Scientist: An aspartate in a target loop, paired with an arginine of the starting antibody Fv, is the most distinctive residue of this site. The target is a DNA-binding protein from Lactococcus, possibly just one domain of it.

The target sequence is: MSRTGITVDNKMIDAEGISNFYSIEVSTARNKICEMKKDKRFMQGDYFRMSGRVWFPAFDEFLKIKDEEKYR

The starting Fv is: VH: QVQLVQSGAEVKKPGASVKVSCKAFGYTFTDHAIHWVRQAPGQGLEWVGWIRPEDGETNYAQKFQGRVTMTRDTSISTAYMELSRLRSDDTAVYYCARRDLEPNHFAIWGQGTMVTVSS VL: DIQMTQSPSSVSASVGDRVTIACRASESVSKFLNWYQQRPGKAPQLLIYAASKLGSGVPSRFSGSGSGTDFTLTINSLQPEDFATYYCQQNLFSPPTFGGGTKLEIK

Predicted complex (target, then binder):
């Protein structure tokens, strides 16, 4: 999983796409989407669709923020 | 042609409610959220909230919680914003805008609805 | 909420001048920064998205730059129709937030 120097595509993405892009299990990808829906910076955002898709740039920012929080 | 057309100007007394409509043309209404933004005279832009027409999910700015209700009628491609317990500082132009995700911007705005609240 | 600070709050300039408007975000918003032009009595109109990309039909005298927290809008060779108020807006984090605006007055 790359945190730096890579611009993700401006598109909607689902758990399977996230799993493939970050090389993580699909179940982990689903859990991260759920965490994002509860995160104060993202929970009221227009990022999610009923098909389980999320706006990819916002999801990538969510991961970056969580990684920074882990190492700070 | 893609456009959003809003209902006409309203004059209200304090304590009343107002319901503004926003009718969508030229695109699949359920594909995009509708955001509401207001602007008091001589002031900047203030986000009010959004509605997802697909399932009716809404999110409101904390300032408006308990006073704003956003709804939609997908059969006529129309979003609504209702603001209750009006006070004079709710006097503003209320805009609806379609949120695009690819690319991420607001390129399509309604013409605005002036709501005047006066005693 | 992400605070967006614009400067200056107003500027007075002549036709043909180059004008630069600044926008600062309280936290990094990456490139997810938009600029809007609002003429008196009209709805806002998209000028710039993704910090630097021109909206449809926007004249090339407008340009945007920046990333992270610091952004600029530049108008080269100011025209009479550019008399308007300009707003920046971050649209990465919820709620989307706008700068306070910069009123451009033509001398």
């Amino acid at each position: 999983m790359s945190r730096t120097g890579i611009t993700v595509d401006n598109k909607m993405i689902d758990a399977e796409g996230i799993s493939n892009f970050y090389s993580i299990e699909v179940s982990t990808a689903r859990n991260k989407i759920c965490e994002m829906k509860k995160d104060k910076r993202f929970m009221q955002g227009d990022y999610f669709r009923m098909s389980g898709r999320v706006w990819f740039p916002a999801f990538d920012e969510f991961l970056k923020i969580k990684d920074e929080e882990k190492y700070r | 042609q893609v456009q959003l057309v809003q209902s006409g100007a309203e004059v209200k007394k304090p304590g009343a409610s107002v319901k503004v409509s926003c009718k969508a043309f030229g695109y699949t209404f359920t594909d995009h959220a509708i955001h509401w933004v207001r602007q008091a005279p001589g002031q900047g832009l203030e986000w009010v909230g959004w509605i997802r027409p697909e399932d009716g999910e809404t999110n409101y700015a904390q300032k408006f919680q308990g006073r704003v209700t956003m709804t939609r009628d997908t059969s006529i491609s129309t979003a609504y914003m209702e603001l209750s317990r009006l006070r004079s500082d709710d006097t503003a132009v209320y805009y609806c805008a379609r949120r695009d995700l690819e690319p991420n911007h607001f390129a399509i705005w309604g013409q605005g609805t002036m709501v005047t609240v006066s005693s | 909420d992400i605070q967006m600070t614009q400067s200056p709050s107003s500027v007075s300039a002549s036709v043909g001048d180059r004008v630069t408007i600044a926008c600062r975000a309280s936290e990094s918003v990456s490139k997810f920064l938009n600029w809007y032009q609002q003429r008196p009595g009209k709805a806002p109109q998209l000028l710039i998205y993704a910090a630097s990309k021109l909206g449809s039909g926007v004249p090339s005298r407008f340009s945007g730059s920046g990333s992270g927290t610091d952004f600029t809008l530049t108008i080269n060779s100011l025209q009479p129709e550019d008399f308007a108020t300009y707003y920046c807006q971050q649209n990465l984090f919820s709620p989307p937030t706008f700068g306070g605006g910069t009123k451009l007055e033509i001398k």

Colleague: The structures and binding effects here all come from computation, and none is a laboratory result. H: and L: mark the heavy and light chains, each numbered sequentially, and residues without a prefix belong to the target. Your aspartate is D46.

Scientist: What does H:D55L/L:S94L do? H:D55 rests against M50, while L:S94 hydrogen-bonds to the Q44 backbone and, through its own backbone, to Y47.

Colleague: It ranks worse, so the start remains the parent sequence. No reliable pose emerges, leaving no contacts to explain the result.

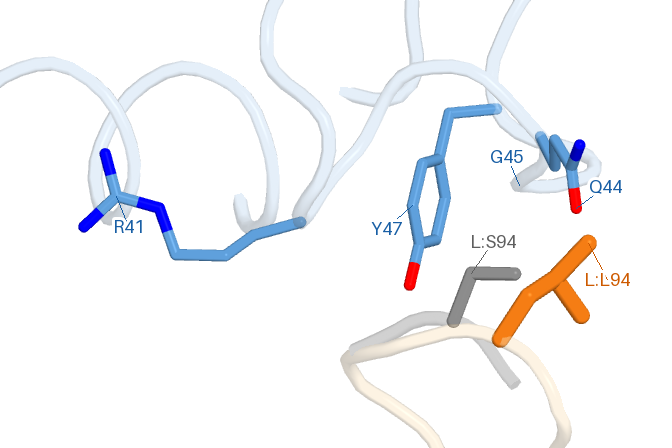
L:S94L near Q44 and Y47, with the old side chain gray, the new one orange and target residues blue. These views use one predicted model apiece and draw its polar contacts as dashes; the text goes by what most predictions agree on, which may be fewer bonds.

Scientist: And H:N59S/H:R99S? H:N59 lies against Q44, and H:R99 makes the salt bridge with D46 and bonds to its backbone.

Colleague: This design ranks better and becomes the parent sequence. H:S59 adds a hydrogen bond to Q44, while H:S99 only grazes D46. The pose shifts, bringing H:P103 against D46 and Y47. Smaller side chains may let the target loop settle more comfortably, though neither substitution can be credited alone.

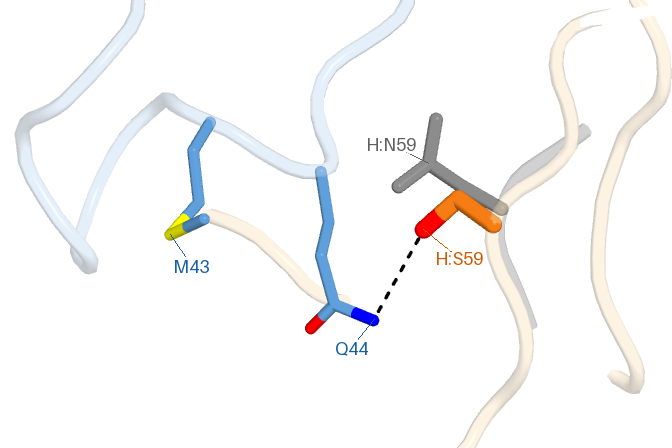
H:N59S beside M43 and Q44.

Scientist: What about H:A33Y/H:N104P? H:A33 scarcely reaches D46, and H:N104 now just brushes G45, D46 and Y47.

Colleague: It ranks better, and both substitutions join the parent sequence. H:Y33 lies against D46 and R49 and hydrogen-bonds to the F48 backbone, while H:P104 meets Y47 and W55. The tyrosine probably fills unused space, and proline offers a rigid, nonpolar surface suited to aromatic rings. Their contributions cannot be separated here.

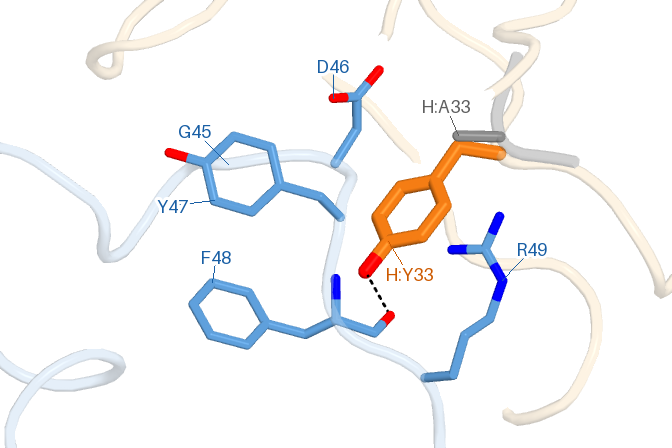
H:A33Y with D46, F48 and R49.

Scientist: How does H:Y33S/H:S59N fare? It replaces that tyrosine at D46, F48 and R49, and the serine bonded to Q44.

Colleague: It ranks far worse. H:S33 hydrogen-bonds to D46 but gives up F48 and R49, and H:N59 touches Q44 without bonding. H:R52 also ends up near the similarly charged R49. The new bond apparently cannot offset all this.

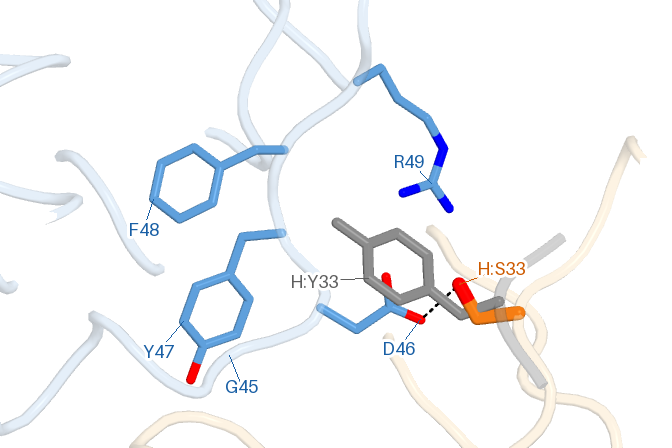
H:Y33S facing D46, F48 and R49.

Scientist: Take H:D31K/H:E102R. H:D31 hardly meets R49, whereas H:E102 runs along N10, K11 and M12, bonding to N10 and the M12 backbone.

Colleague: That pair ranks worse. H:K31 stays marginal, and H:R102 keeps N10 and K11 but loses M12. Glutamate can accept a hydrogen bond from a backbone amide, which an arginine side chain cannot. Added positive charge near K11 and R49 may also hurt.

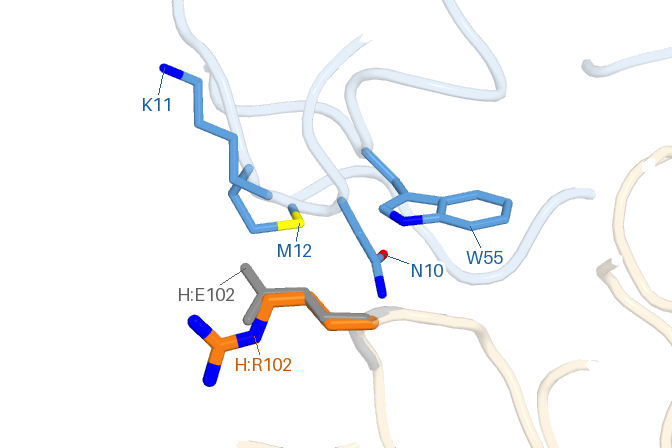
H:E102R alongside N10, K11 and M12.

Scientist: What happens with H:D55G/L:P95L? H:D55 contacts M50, and L:P95 only skims Q44.

Colleague: The design ranks worse. H:G55 has no stable contact. L:L95 reaches Q44, but H:S59 stops packing there, and L:S94 loses backbone partners at R41 and F42. Leucine may crowd its neighbors, or glycine may loosen its loop and leave M50 less covered.

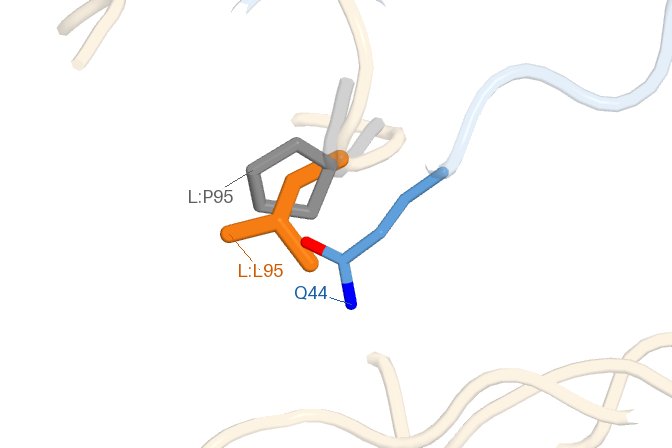
L:P95L next to Q44.

Scientist: And H:L101Y/H:E102D? The leucine sits among M12, Y47 and R49, and the glutamate spans N10 to M12.

Colleague: This one ranks far worse. H:Y101 keeps only R49, and H:D102 barely reaches N10. Aspartate preserves the charge but is a carbon shorter, so reach probably matters, and tyrosine may be too bulky for the leucine's place.

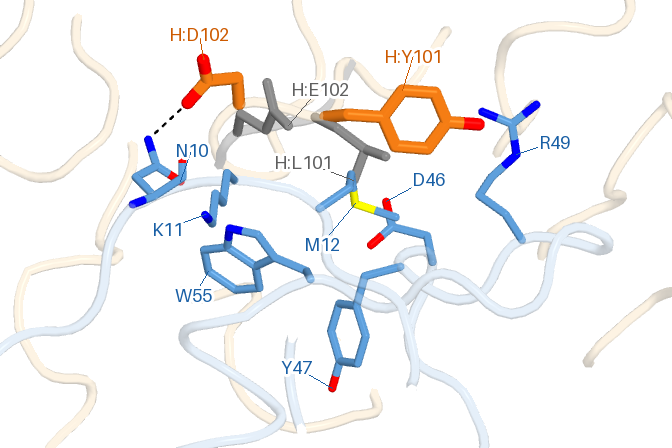
H:L101Y/H:E102D with N10, M12, Y47 and R49.

Scientist: Consider H:Y33S/L:F93Y. H:Y33 engages D46, F48 and R49, and L:F93 leans on F42 and E61.

Colleague: It ranks far worse than the parent sequence. H:S33 again bonds only to D46, while L:Y93 gains a hydrogen bond to E61 but leaves F42. Both designs carrying H:Y33S fall steeply, which points to the missing tyrosine without isolating it.

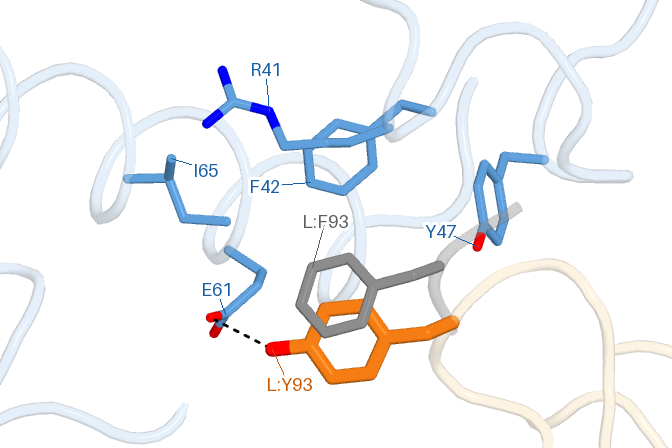
L:F93Y near F42 and E61.

Scientist: What of H:R52W/L:F93W? H:R52 hydrogen-bonds to the F48 backbone, and L:F93 has its contacts with F42 and E61.

Colleague: Together they rank worse. L:W93 extends to R41 and I65 as well, but H:W52 trades the backbone bond for contact with R49, and H:S59 no longer packs against Q44. Extra aromatic surface seems a poor exchange for those interactions.

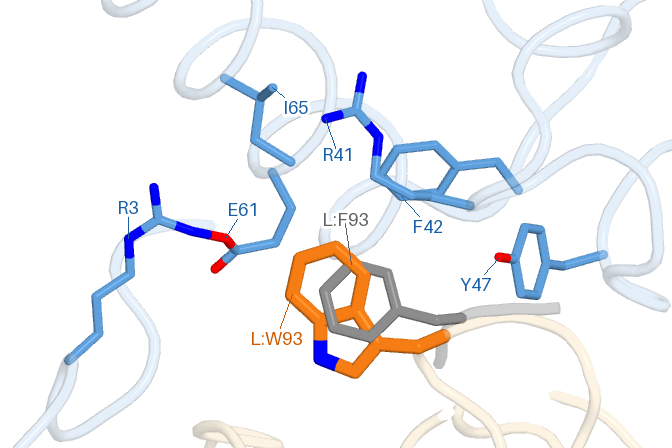
L:F93W among R41, F42, E61 and I65.

Scientist: How about H:Y33F/L:P95E? The tyrosine covers D46 and R49 and bonds to F48, while the proline is at the fringe of Q44.

Colleague: It ranks worse. H:F33 keeps the ring contacts but, lacking a hydroxyl, loses the F48 bond. L:E95 stays peripheral, though neighboring L:S94 loses F42. The hydroxyl looks useful, but a disturbed light-chain loop could also explain the drop.

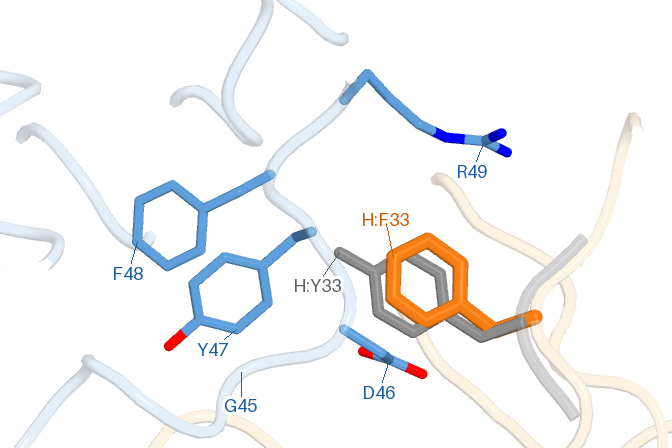
H:Y33F against D46, F48 and R49.

Scientist: And H:P103Y/H:P104Y? Both prolines touch W55, and H:P104 also meets Y47.

Colleague: The result ranks worse. H:Y103 moves to N10, while H:Y104 spreads over M12, D46, Y47, R49 and W55 and hydrogen-bonds to R49. However, H:L101 loses M12 and Y47, and H:Y33 loses R49. The large ring seems to gain its contacts by displacing its neighbors.

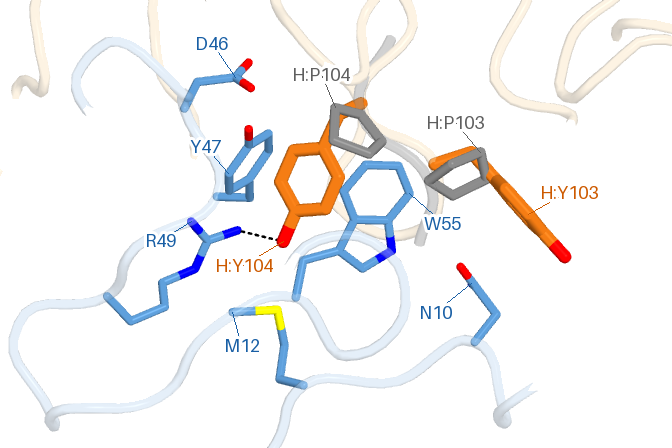
H:P103Y/H:P104Y with N10, Y47, R49 and W55.

Scientist: Where does H:S99G/H:L101Y land? In the parent sequence, H:S99 hydrogen-bonds to D46, and H:L101 contacts M12, Y47 and R49.

Colleague: It ranks worse. Glycine has no hydroxyl to offer D46, and H:Y101 again retains only R49. In both designs with H:L101Y, H:Y33 loses R49, suggesting that the tyrosines compete for it.

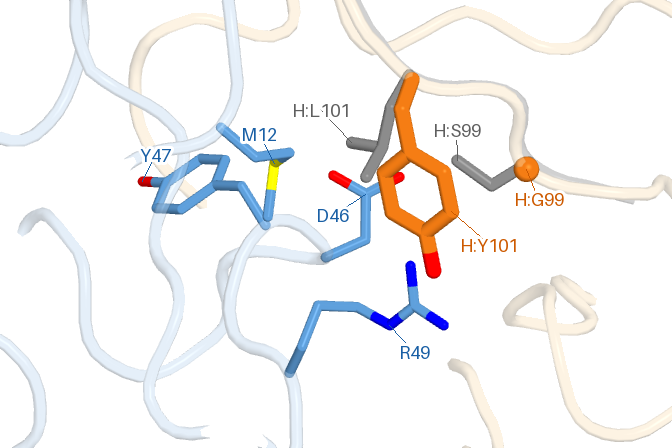
H:S99G/H:L101Y near M12, D46, Y47 and R49.

Scientist: What does L:N91R/L:L92Y do? L:N91 hydrogen-bonds to D46. L:L92 rests on W55 and A58, with its backbone bonded to Y47.

Colleague: That design ranks far worse. L:R91 forms a salt bridge with D46, and L:Y92 leaves A58 and bonds to E61. Meanwhile H:W47 loses Q44, H:R52 loses F48 and H:L101 loses Y47. Making room for the larger residues probably spoils the heavy chain's fit.

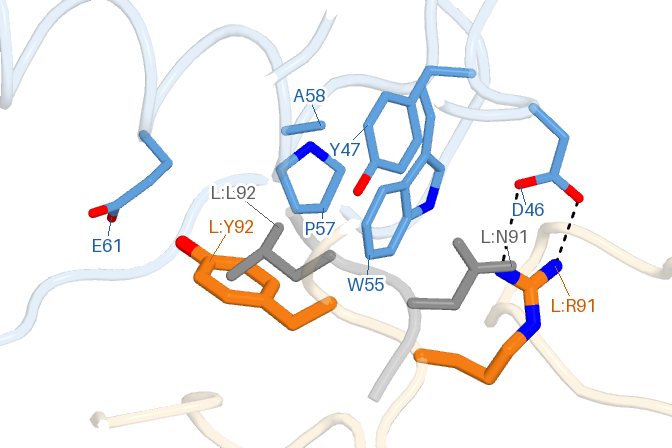
L:N91R/L:L92Y with D46, W55, A58 and E61.

Scientist: And H:S99K/H:P103V, replacing the serine bonded to D46 and a proline lying on W55?

Colleague: It ranks far worse. H:K99 makes a salt bridge with D46, but H:V103 leaves W55 and only grazes N10, and H:L101 loses M12 and Y47. Together with the earlier arginines at H:99 and L:91, this suggests that long cations fit poorly around D46, although each comparison includes another substitution.

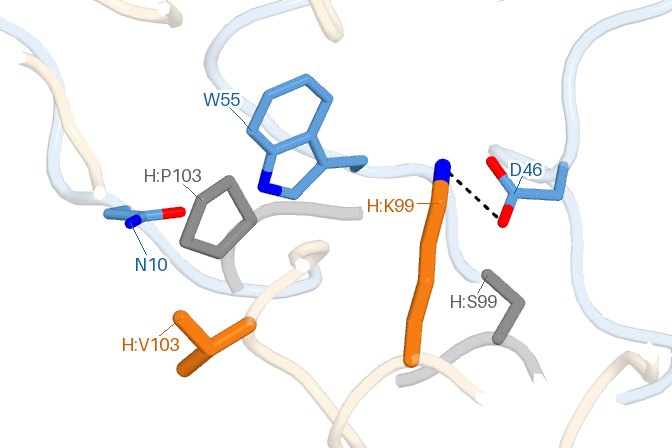
H:S99K/H:P103V beside N10, D46 and W55.

Scientist: How does H:Y33R/H:L101M compare? H:Y33 contacts D46, F48 and R49, and H:L101 contacts M12, Y47 and R49.

Colleague: The pair ranks far worse. H:R33 keeps D46 and the F48 bond but loses R49, perhaps through charge repulsion. The flexible H:M101 moves to D46 and W55, and L:N91 loses its bond to D46.

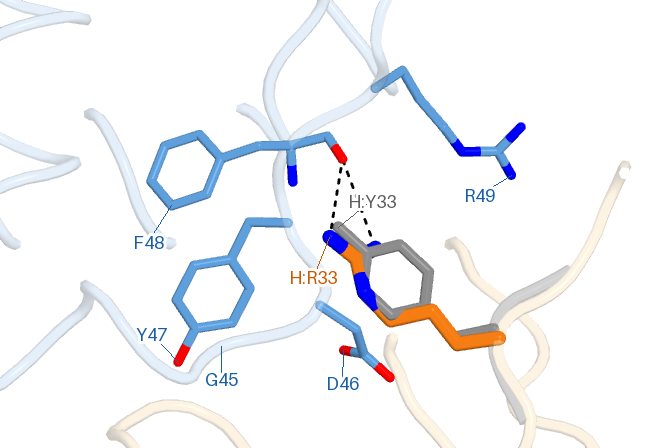
H:Y33R near D46, F48 and R49.

Scientist: Which design is best overall?

Colleague: The parent sequence carrying H:A33Y/H:N59S/H:R99S/H:N104P. It ranks far better than the start, and its interface is predicted with confidence.

Its sequence is: VH: QVQLVQSGAEVKKPGASVKVSCKAFGYTFTDHYIHWVRQAPGQGLEWVGWIRPEDGETSYAQKFQGRVTMTRDTSISTAYMELSRLRSDDTAVYYCARSDLEPPHFAIWGQGTMVTVSS VL: DIQMTQSPSSVSASVGDRVTIACRASESVSKFLNWYQQRPGKAPQLLIYAASKLGSGVPSRFSGSGSGTDFTLTINSLQPEDFATYYCQQNLFSPPTFGGGTKLEIK

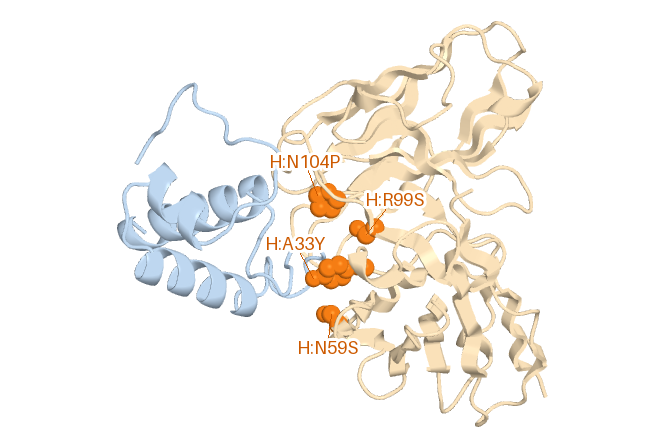
The whole final complex, with the target pale blue, the binder pale orange and side chains that differ from the start as orange spheres.

Scientist: So what does this target want from a binder?

Colleague: The predictions favor a close fit around the loop from Q44 to R49, though paired substitutions leave individual roles inferred. D46 suits neutral hydrogen-bond partners at H:H35, H:S99 and L:N91. Q44 suits the small, polar H:S59 and L:S94, alongside H:W47 and H:W50. H:Y33 supplies a ring for D46 and R49 and a hydroxyl for the F48 backbone, which H:R52 also bonds.

Around that center, the predictions favor leucine at H:101 for M12 and Y47, glutamate's reach at H:102, and compact prolines at H:103 and H:104 against W55. Nonpolar L:L92 and L:F93 cover A58 and F42. They disfavor long cations aimed at D46, shortened side chains that lose their partners, and bulky replacements whose new contacts come at a neighbor's expense.